# Fitting a nanobody to an IraD/Gp25-like protein

A tyrosine stands out among the small alanines and glycine of a helix on this IraD/Gp25-like domain-containing protein. Beside the helix runs a strand whose backbone offers hydrogen bonds.

Target sequence: MIGMDRRTGQPLSGLAHLKQSIEDILSTPLGSRRMRPEYGSRLRRMVDLPLTEGWKSAVQAEVAYALGRWEPRIRLQSVKVVAVLGGSVTLLLRGIYQNNDVQLEVQP

Starting nanobody: EVQLVESGGGLVQAGGSLGLSCSASGLTSSIRIMGWYRQAPGKQREFVARIESKGDTDYADTVKGRFTISRDNAKNTVYLQMNSLKPEDTAVYYCSSLDKGGAVYWGQGTLVTVSS

A model of the two together, with the target as the first chain:
Amino acid sequence: MIGMDRRTGQPLSGLAHLKQSIEDILSTPLGSRRMRPEYGSRLRRMVDLPLTEGWKSAVQAEVAYALGRWEPRIRLQSVKVVAVLGGSVTLLLRGIYQNNDVQLEVQP
Amino acid sequence: EVQLVESGGGLVQAGGSLGLSCSASGLTSSIRIMGWYRQAPGKQREFVARIESKGDTDYADTVKGRFTISRDNAKNTVYLQMNSLKPEDTAVYYCSSLDKGGAVYWGQGTLVTVSS
């Protein structure tokens, strides 16, 4: 894992919490939170669509947008769809967290 | 090498208007989304506005009705028209873009100061 604290050899403080937040944002349907209906993403609906030309790029755009809006702790640099398995996607995210390069694999 | 360059920042009185622009150069893939973020001193970066290549827009609640994002696809340039500015709009404004390949690019930022 790229996010190790160089001084202690422990995982960076809050990296697990960051990953959980990212998964929550991406798995929360838009409109499902009454007090904040803009929170979340369209990702769950997009995963059910046919895998047409441009689908992967559209999924990556939705992910980057949702995280840019709702997860300011990471300065996102790359979003890649690396696997698609029966109604779910595996994403590889790269960015800067607490002044360190991090790479996170998530399955929202 | 992809570079995003913001311009148009400066000092403006509360109630005033300011236009920002951001041009992308060095592209190796087409850009899907361009957007603006801002960071005030001592605060986290926050979303301001985005525009997709086909023109769909989205805005943070705090700027809806006052800010307008637009883009010129031929020039790979995004604009942010900011009206009815308030002191709380003071921040460094960053341009960001996402290309079709999933790469995200960031500008260096332009300072906007709104005086009371």

The structures and binding effects described here are computed estimates, and only experiments could confirm them. Numbering runs sequentially along each chain, without an antibody scheme.

At the start, the nanobody's Phe47, Arg50 and Asp58 surrounded that tyrosine, the target's Tyr65. Its CDR1 loop lay against the helix near Ala61, while CDR3 followed the strand from Leu76 to Lys80. Each step modified the best design so far and was compared with it. Substitutions always refer to the nanobody.

1. Arg32 to Asp in CDR1, with Leu98 to Gly in CDR3, ranked far lower. Arg32 had hydrogen-bonded to the target's Ser57 and lain along Ala58 and Ala61, while Leu98 covered Ala61 and Ala64. The variant could not be placed reliably, perhaps because so much nonpolar cover was removed.

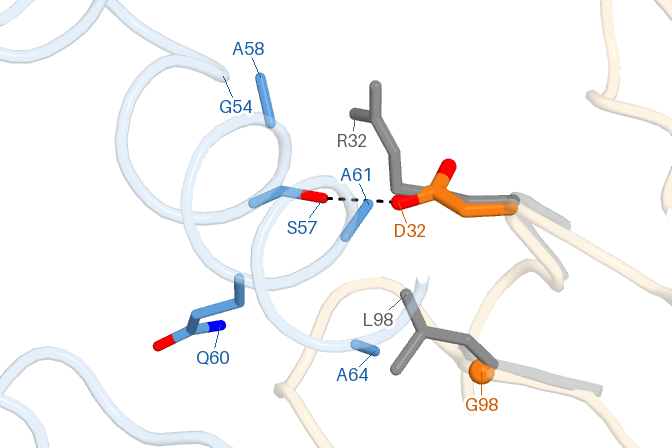
Arg32 to Asp and Leu98 to Gly near target Ser57, Ala61 and Ala64, with old side chains gray, new ones orange and target residues blue. Dashes in these pictures mark polar contacts in a single prediction; the discussion ignores those that don't recur across predictions.

2. Arg32 to Leu, with Lys100 to Gly in CDR3, left predicted affinity about level. Leu32 only grazed the target's Ser57, while Gly100 kept the backbone hydrogen bond to it. Neither long, positive side chain appeared essential, but the starting design stayed.

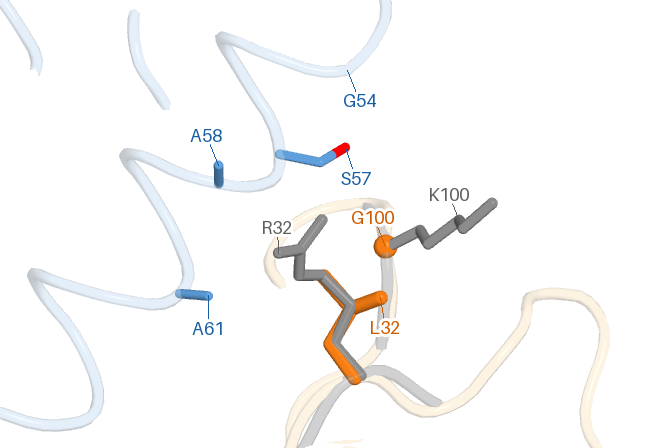
Arg32 to Leu and Lys100 to Gly near target Ser57, Ala58 and Ala61.

3. Arg50 to Glu in CDR2, with Leu98 to Ile, was predicted to bind much worse. Arg50 had rested on the target's Tyr65, close to the like-charged Arg42. Reversing that charge looked reasonable, yet no dependable binding arrangement emerged, and either substitution could have been responsible.

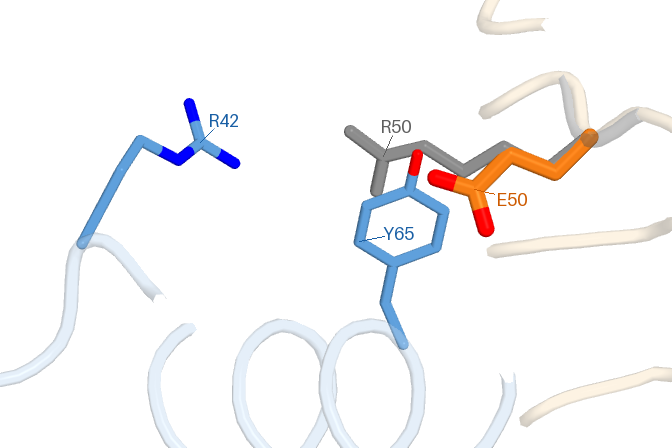
Arg50 to Glu, overlaid on the earlier pose, near target Arg42 and Tyr65.

4. Ala103 to Asn in CDR3 was expected to enhance affinity. Alanine had scarcely reached the target's Gln77, whereas the longer, polar asparagine hydrogen-bonded to Lys80, a plausible source of the gain. This became the best design so far.

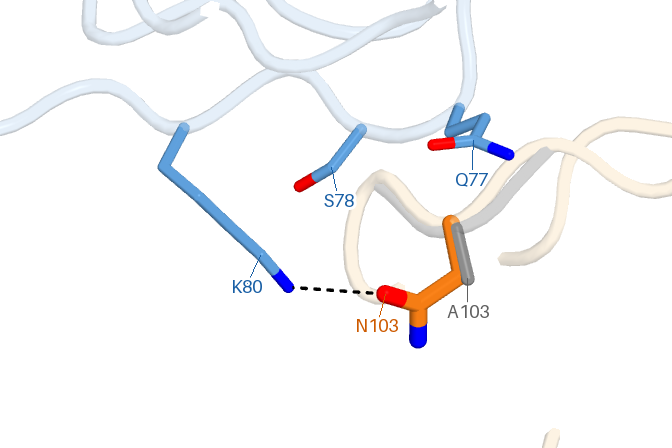
Ala103 to Asn beside target Gln77, Ser78 and Lys80.

5. With Asn103 to Gly and Val104 to Thr in CDR3, predicted affinity fell sharply. Gly103 lost the bond to the target's Lys80. Thr104 kept valine's contacts with Leu76 and Gln77, but brought a hydroxyl against a nonpolar side chain. Added flexibility and polarity may both have mattered.

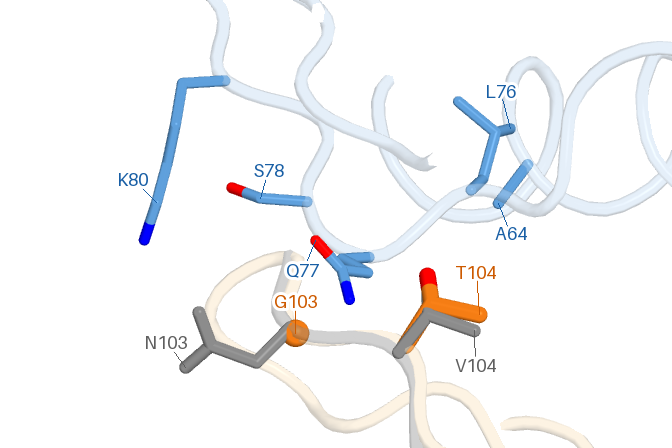
Asn103 to Gly and Val104 to Thr near target Leu76, Gln77 and Lys80.

6. Gly101 to Gln in CDR3 and Val104 to Pro were computed to be highly unfavorable, leaving the docking uncertain. Gly101 had bonded through its backbone to the target's Lys80, and Val104 to the backbone of Gln77. Proline has no amide hydrogen and may have disrupted the strand pairing, though glutamine could also have contributed.

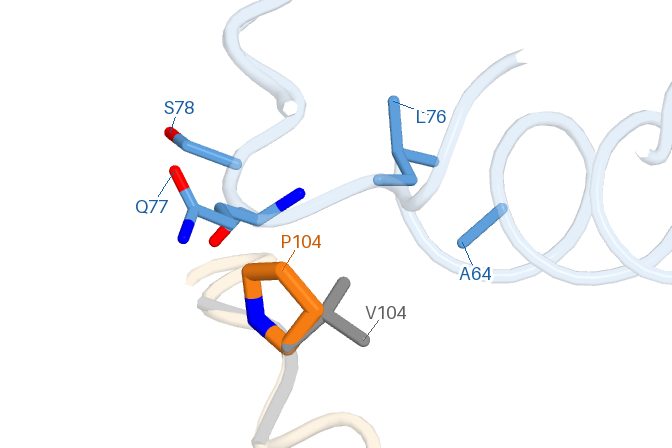
Val104 to Pro, overlaid on the earlier pose, near target Leu76 and Gln77.

7. Gly101 to Met and Gly102 to Gln ranked much lower, with no trustworthy placement. The two CDR3 glycines had made backbone hydrogen bonds to the target's Lys80 and Val79, respectively. Larger side chains may have crowded this close approach or altered the loop's shape.

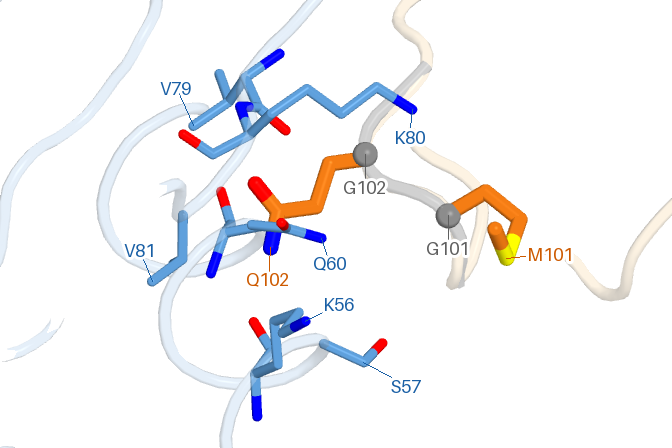
Gly101 to Met and Gly102 to Gln, overlaid on the earlier pose, near target Gln60, Val79 and Lys80.

8. Predicted affinity rose with Ser29 to Leu in CDR1 and Val104 to Ile. Position 29 had no consistent target contact before or after. Ile104 preserved valine's interactions with the target's Leu76 and Gln77 and also reached Ala64, suggesting a fuller fit between strand and helix. The two substitutions were never separated, and both were carried forward.

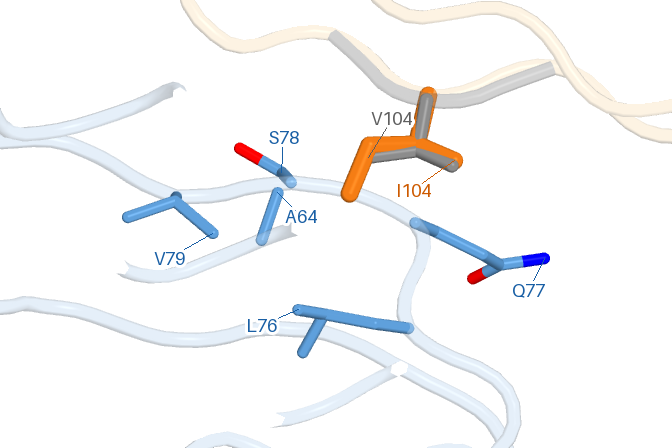
Val104 to Ile among target Ala64, Leu76 and Gln77.

9. Arg50 to Met and Gly101 to Ala made little difference to predicted affinity and were not kept. Met50 still leaned on the target's Tyr65, and Ala101 retained the backbone bond to Lys80. Position 50 apparently needed no charge, and position 101 had room for a methyl group.

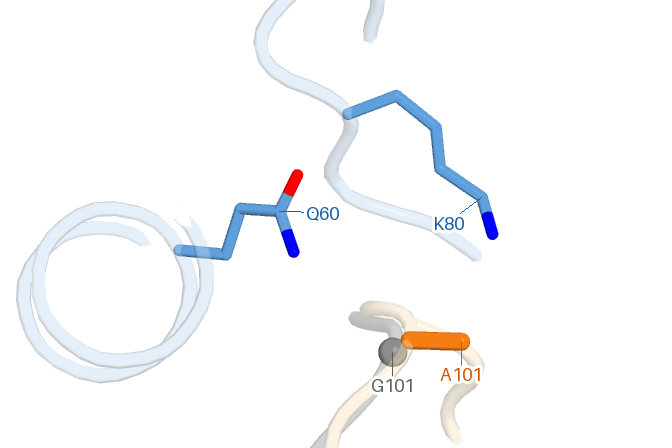
Gly101 to Ala near target Gln60 and Lys80.

10. Arg32 to Val and Ile33 to Met, both in CDR1, were predicted to bind better. Val32 only brushed the helix, and the hydrogen bonds from positions 32 and 100 to the target's Ser57 disappeared. However, where isoleucine had touched only Ala61, flexible Met33 spread across Ala61, Ala64 and Tyr65. That broader nonpolar contact may have outweighed the losses, and the pair joined the best design so far.

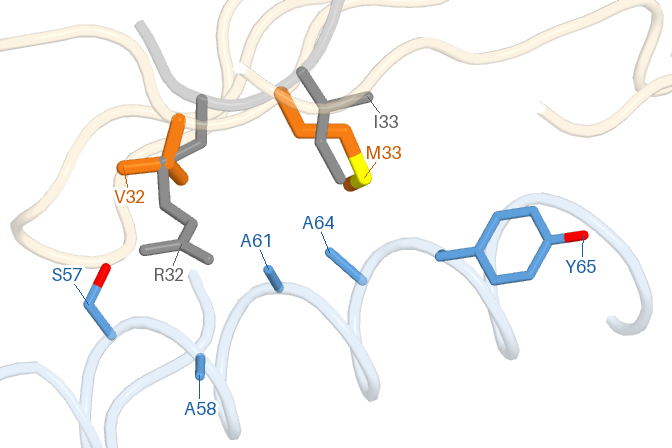
Arg32 to Val and Ile33 to Met along target Ser57, Ala61, Ala64 and Tyr65.

11. Lys100 to Leu ranked about the same and was set aside. Both residues merely skimmed the target's Ser57 and Gln60, so a hydrophobic side chain probably found little to bury.

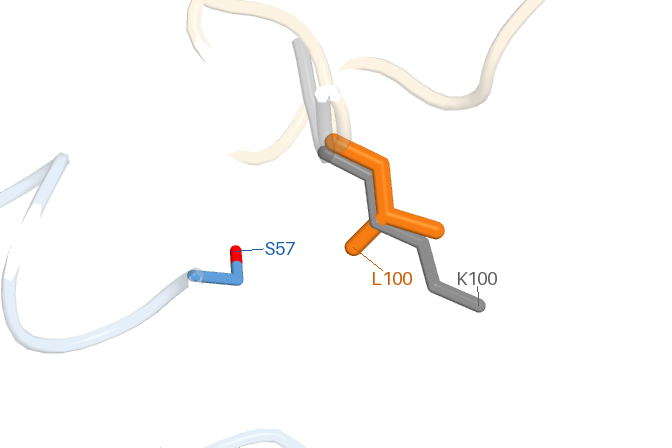
Lys100 to Leu near target Ser57.

12. Lys100 to Tyr was computed to be roughly neutral. Unlike lysine, tyrosine settled against the target's Ser57 and hydrogen-bonded to the Gly54 backbone. The nanobody's Arg45 also gained contact with the target's Arg75. The contacts did not explain the flat outcome, and Lys100 stayed.

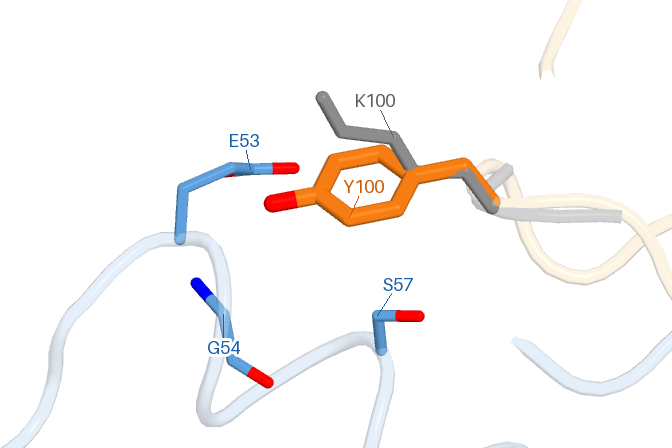
Lys100 to Tyr near target Glu53, Gly54 and Ser57.

13. Predicted affinity barely moved with Val32 to Thr and Asn103 to Leu, so neither was adopted. Thr32, like valine, hardly met the helix. Leu103 traded the bond to the target's Lys80 for glancing contacts with Gln77, Ser78, Lys80 and Arg94, suggesting that the bond was replaceable.

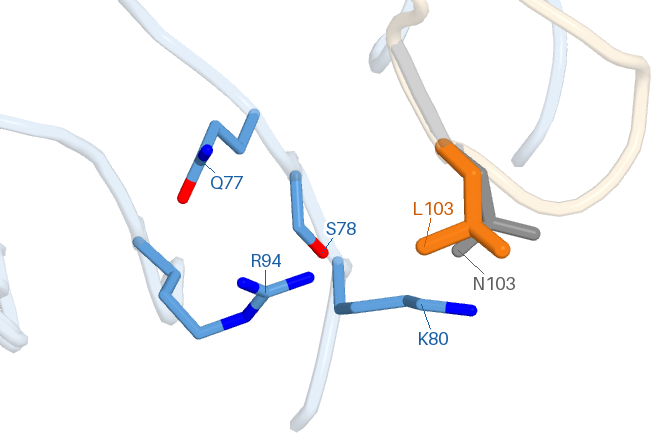
Asn103 to Leu near target Gln77, Ser78, Lys80 and Arg94.

14. Glu52 to Tyr in CDR2 was expected to leave affinity much the same. A salt bridge with the target's Arg42 gave way to ring contact with Ala61, possibly an even exchange. Glu52 remained.

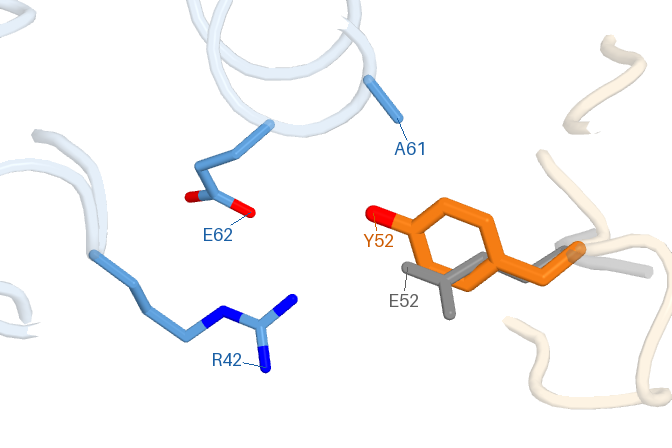
Glu52 to Tyr near target Arg42, Ala61 and Glu62.

15. Met33 to Asn and Leu98 to Glu were expected to reduce affinity greatly. Asn33 kept only a faint touch on the target's Ala61, and Glu98 met Ala64 in place of Ala61. The nanobody's Asp58 lost contact with Tyr65, although Ile104 regained a lapsed contact with Ala64. Polar groups likely suited this alanine patch poorly, since it has no side chains to hydrogen-bond with them.

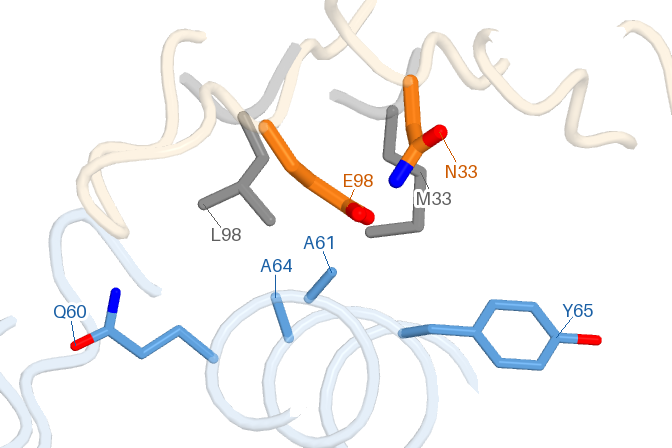
Met33 to Asn and Leu98 to Glu near target Ala61, Ala64 and Tyr65.

16. Ile104 to Asp ranked far lower and could not be docked with confidence. Isoleucine had nestled against the target's Leu76 and paired with the Gln77 backbone. Burying a charge there was probably costly, and aspartate also favors strand geometry less.

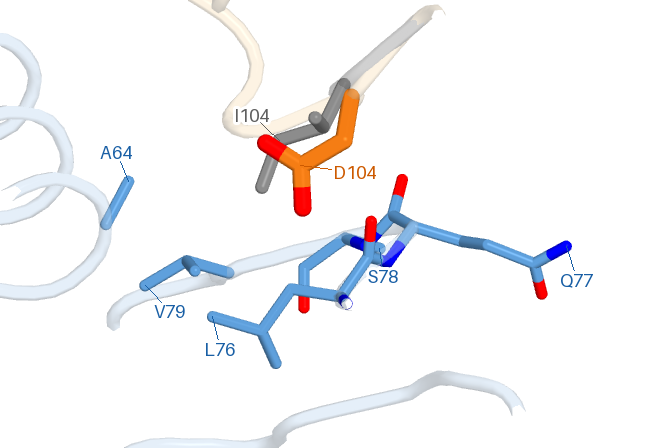
Ile104 to Asp, overlaid on the earlier pose, near target Ala64, Leu76 and Gln77.

17. Gly101 to Ala with Gly102 to Asp was computed to be strongly unfavorable. No reliable arrangement replaced the one in which the glycines had bonded to the target's Lys80 and Val79. Since Ala101 had been tolerated in step 9, aspartate was the likelier cause.

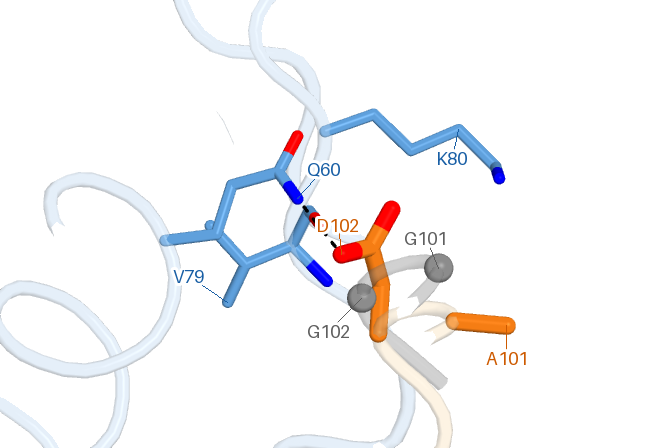
Gly101 to Ala and Gly102 to Asp near target Gln60, Val79 and Lys80.

18. Predicted affinity fell steeply with Gly102 to Phe and Asn103 to Leu. Phe102 kept the backbone bond to the target's Val79 and added contacts with Ser57, Gln60 and Ala61. But positions 101 and 103 both lost their bonds to Lys80, and the nanobody's Met33 slipped off Ala64. Leu103 had been tolerated in step 13, so the bulky ring probably displaced its neighbors.

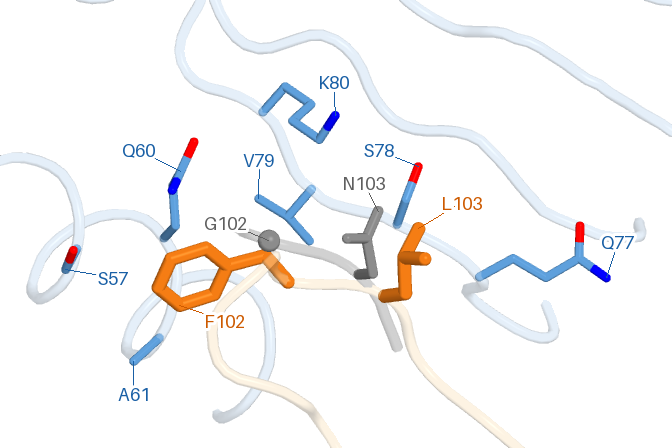
Gly102 to Phe and Asn103 to Leu near target Ser57, Gln60, Ala61, Val79 and Lys80.

19. Leu98 to Asp and Gly101 to Thr were predicted to bind far worse, with no clear placement on the target. Leu98 had covered the target's Ala61, and Gly101 had bonded to Lys80. A charge on the alanine patch, a branched residue in the loop, or both could have been the cause.

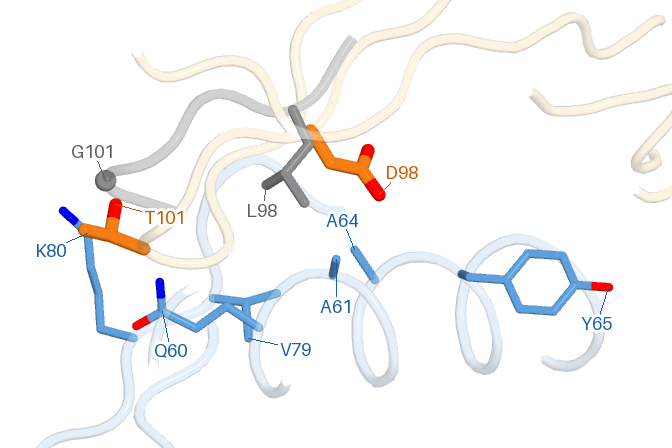
Leu98 to Asp and Gly101 to Thr, overlaid on the earlier pose, near target Ala61, Ala64 and Lys80.

The best design overall came from step 10 and carried Ser29 to Leu, Arg32 to Val, Ile33 to Met, Ala103 to Asn and Val104 to Ile. It ranked far higher than the start, with a confidently predicted interface.

Final nanobody: EVQLVESGGGLVQAGGSLGLSCSASGLTLSIVMMGWYRQAPGKQREFVARIESKGDTDYADTVKGRFTISRDNAKNTVYLQMNSLKPEDTAVYYCSSLDKGGNIYWGQGTLVTVSS

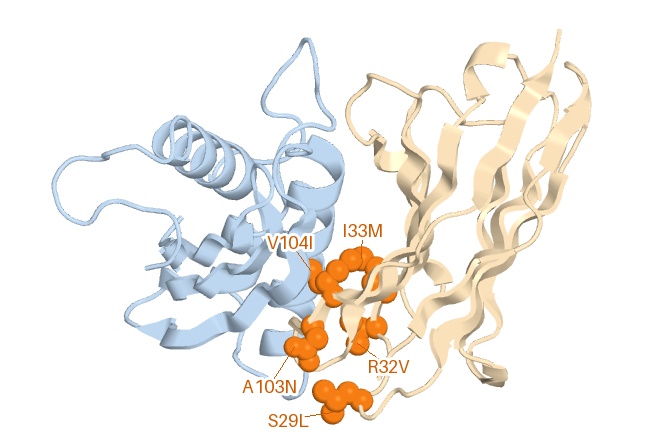
The final complex, with the target pale blue, the nanobody pale orange and side chains that differ from the start as orange spheres.

The predictions favor nonpolar cover over the target's Ala61, Ala64 and Tyr65, supplied by the nanobody's Met33 and Leu98. Every variant that replaced Leu98 ranked far lower, though each carried a second substitution. The framework's Tyr37, Gln44, Arg45, Phe47 and Trp106 extended the interface from Tyr65 to Leu76 but were never varied.

Along the target's strand, the predictions favor intact backbone pairing: glycine or alanine at nanobody position 101, glycine at 102 and a branched hydrophobic residue such as isoleucine at 104. Asparagine at 103 beat alanine, though leucine also appeared acceptable. Positions 32, 52 and 100 allowed more freedom. The computed results argue against bulk at 101 and 102, proline or charge at 104, and polar groups over the alanine patch.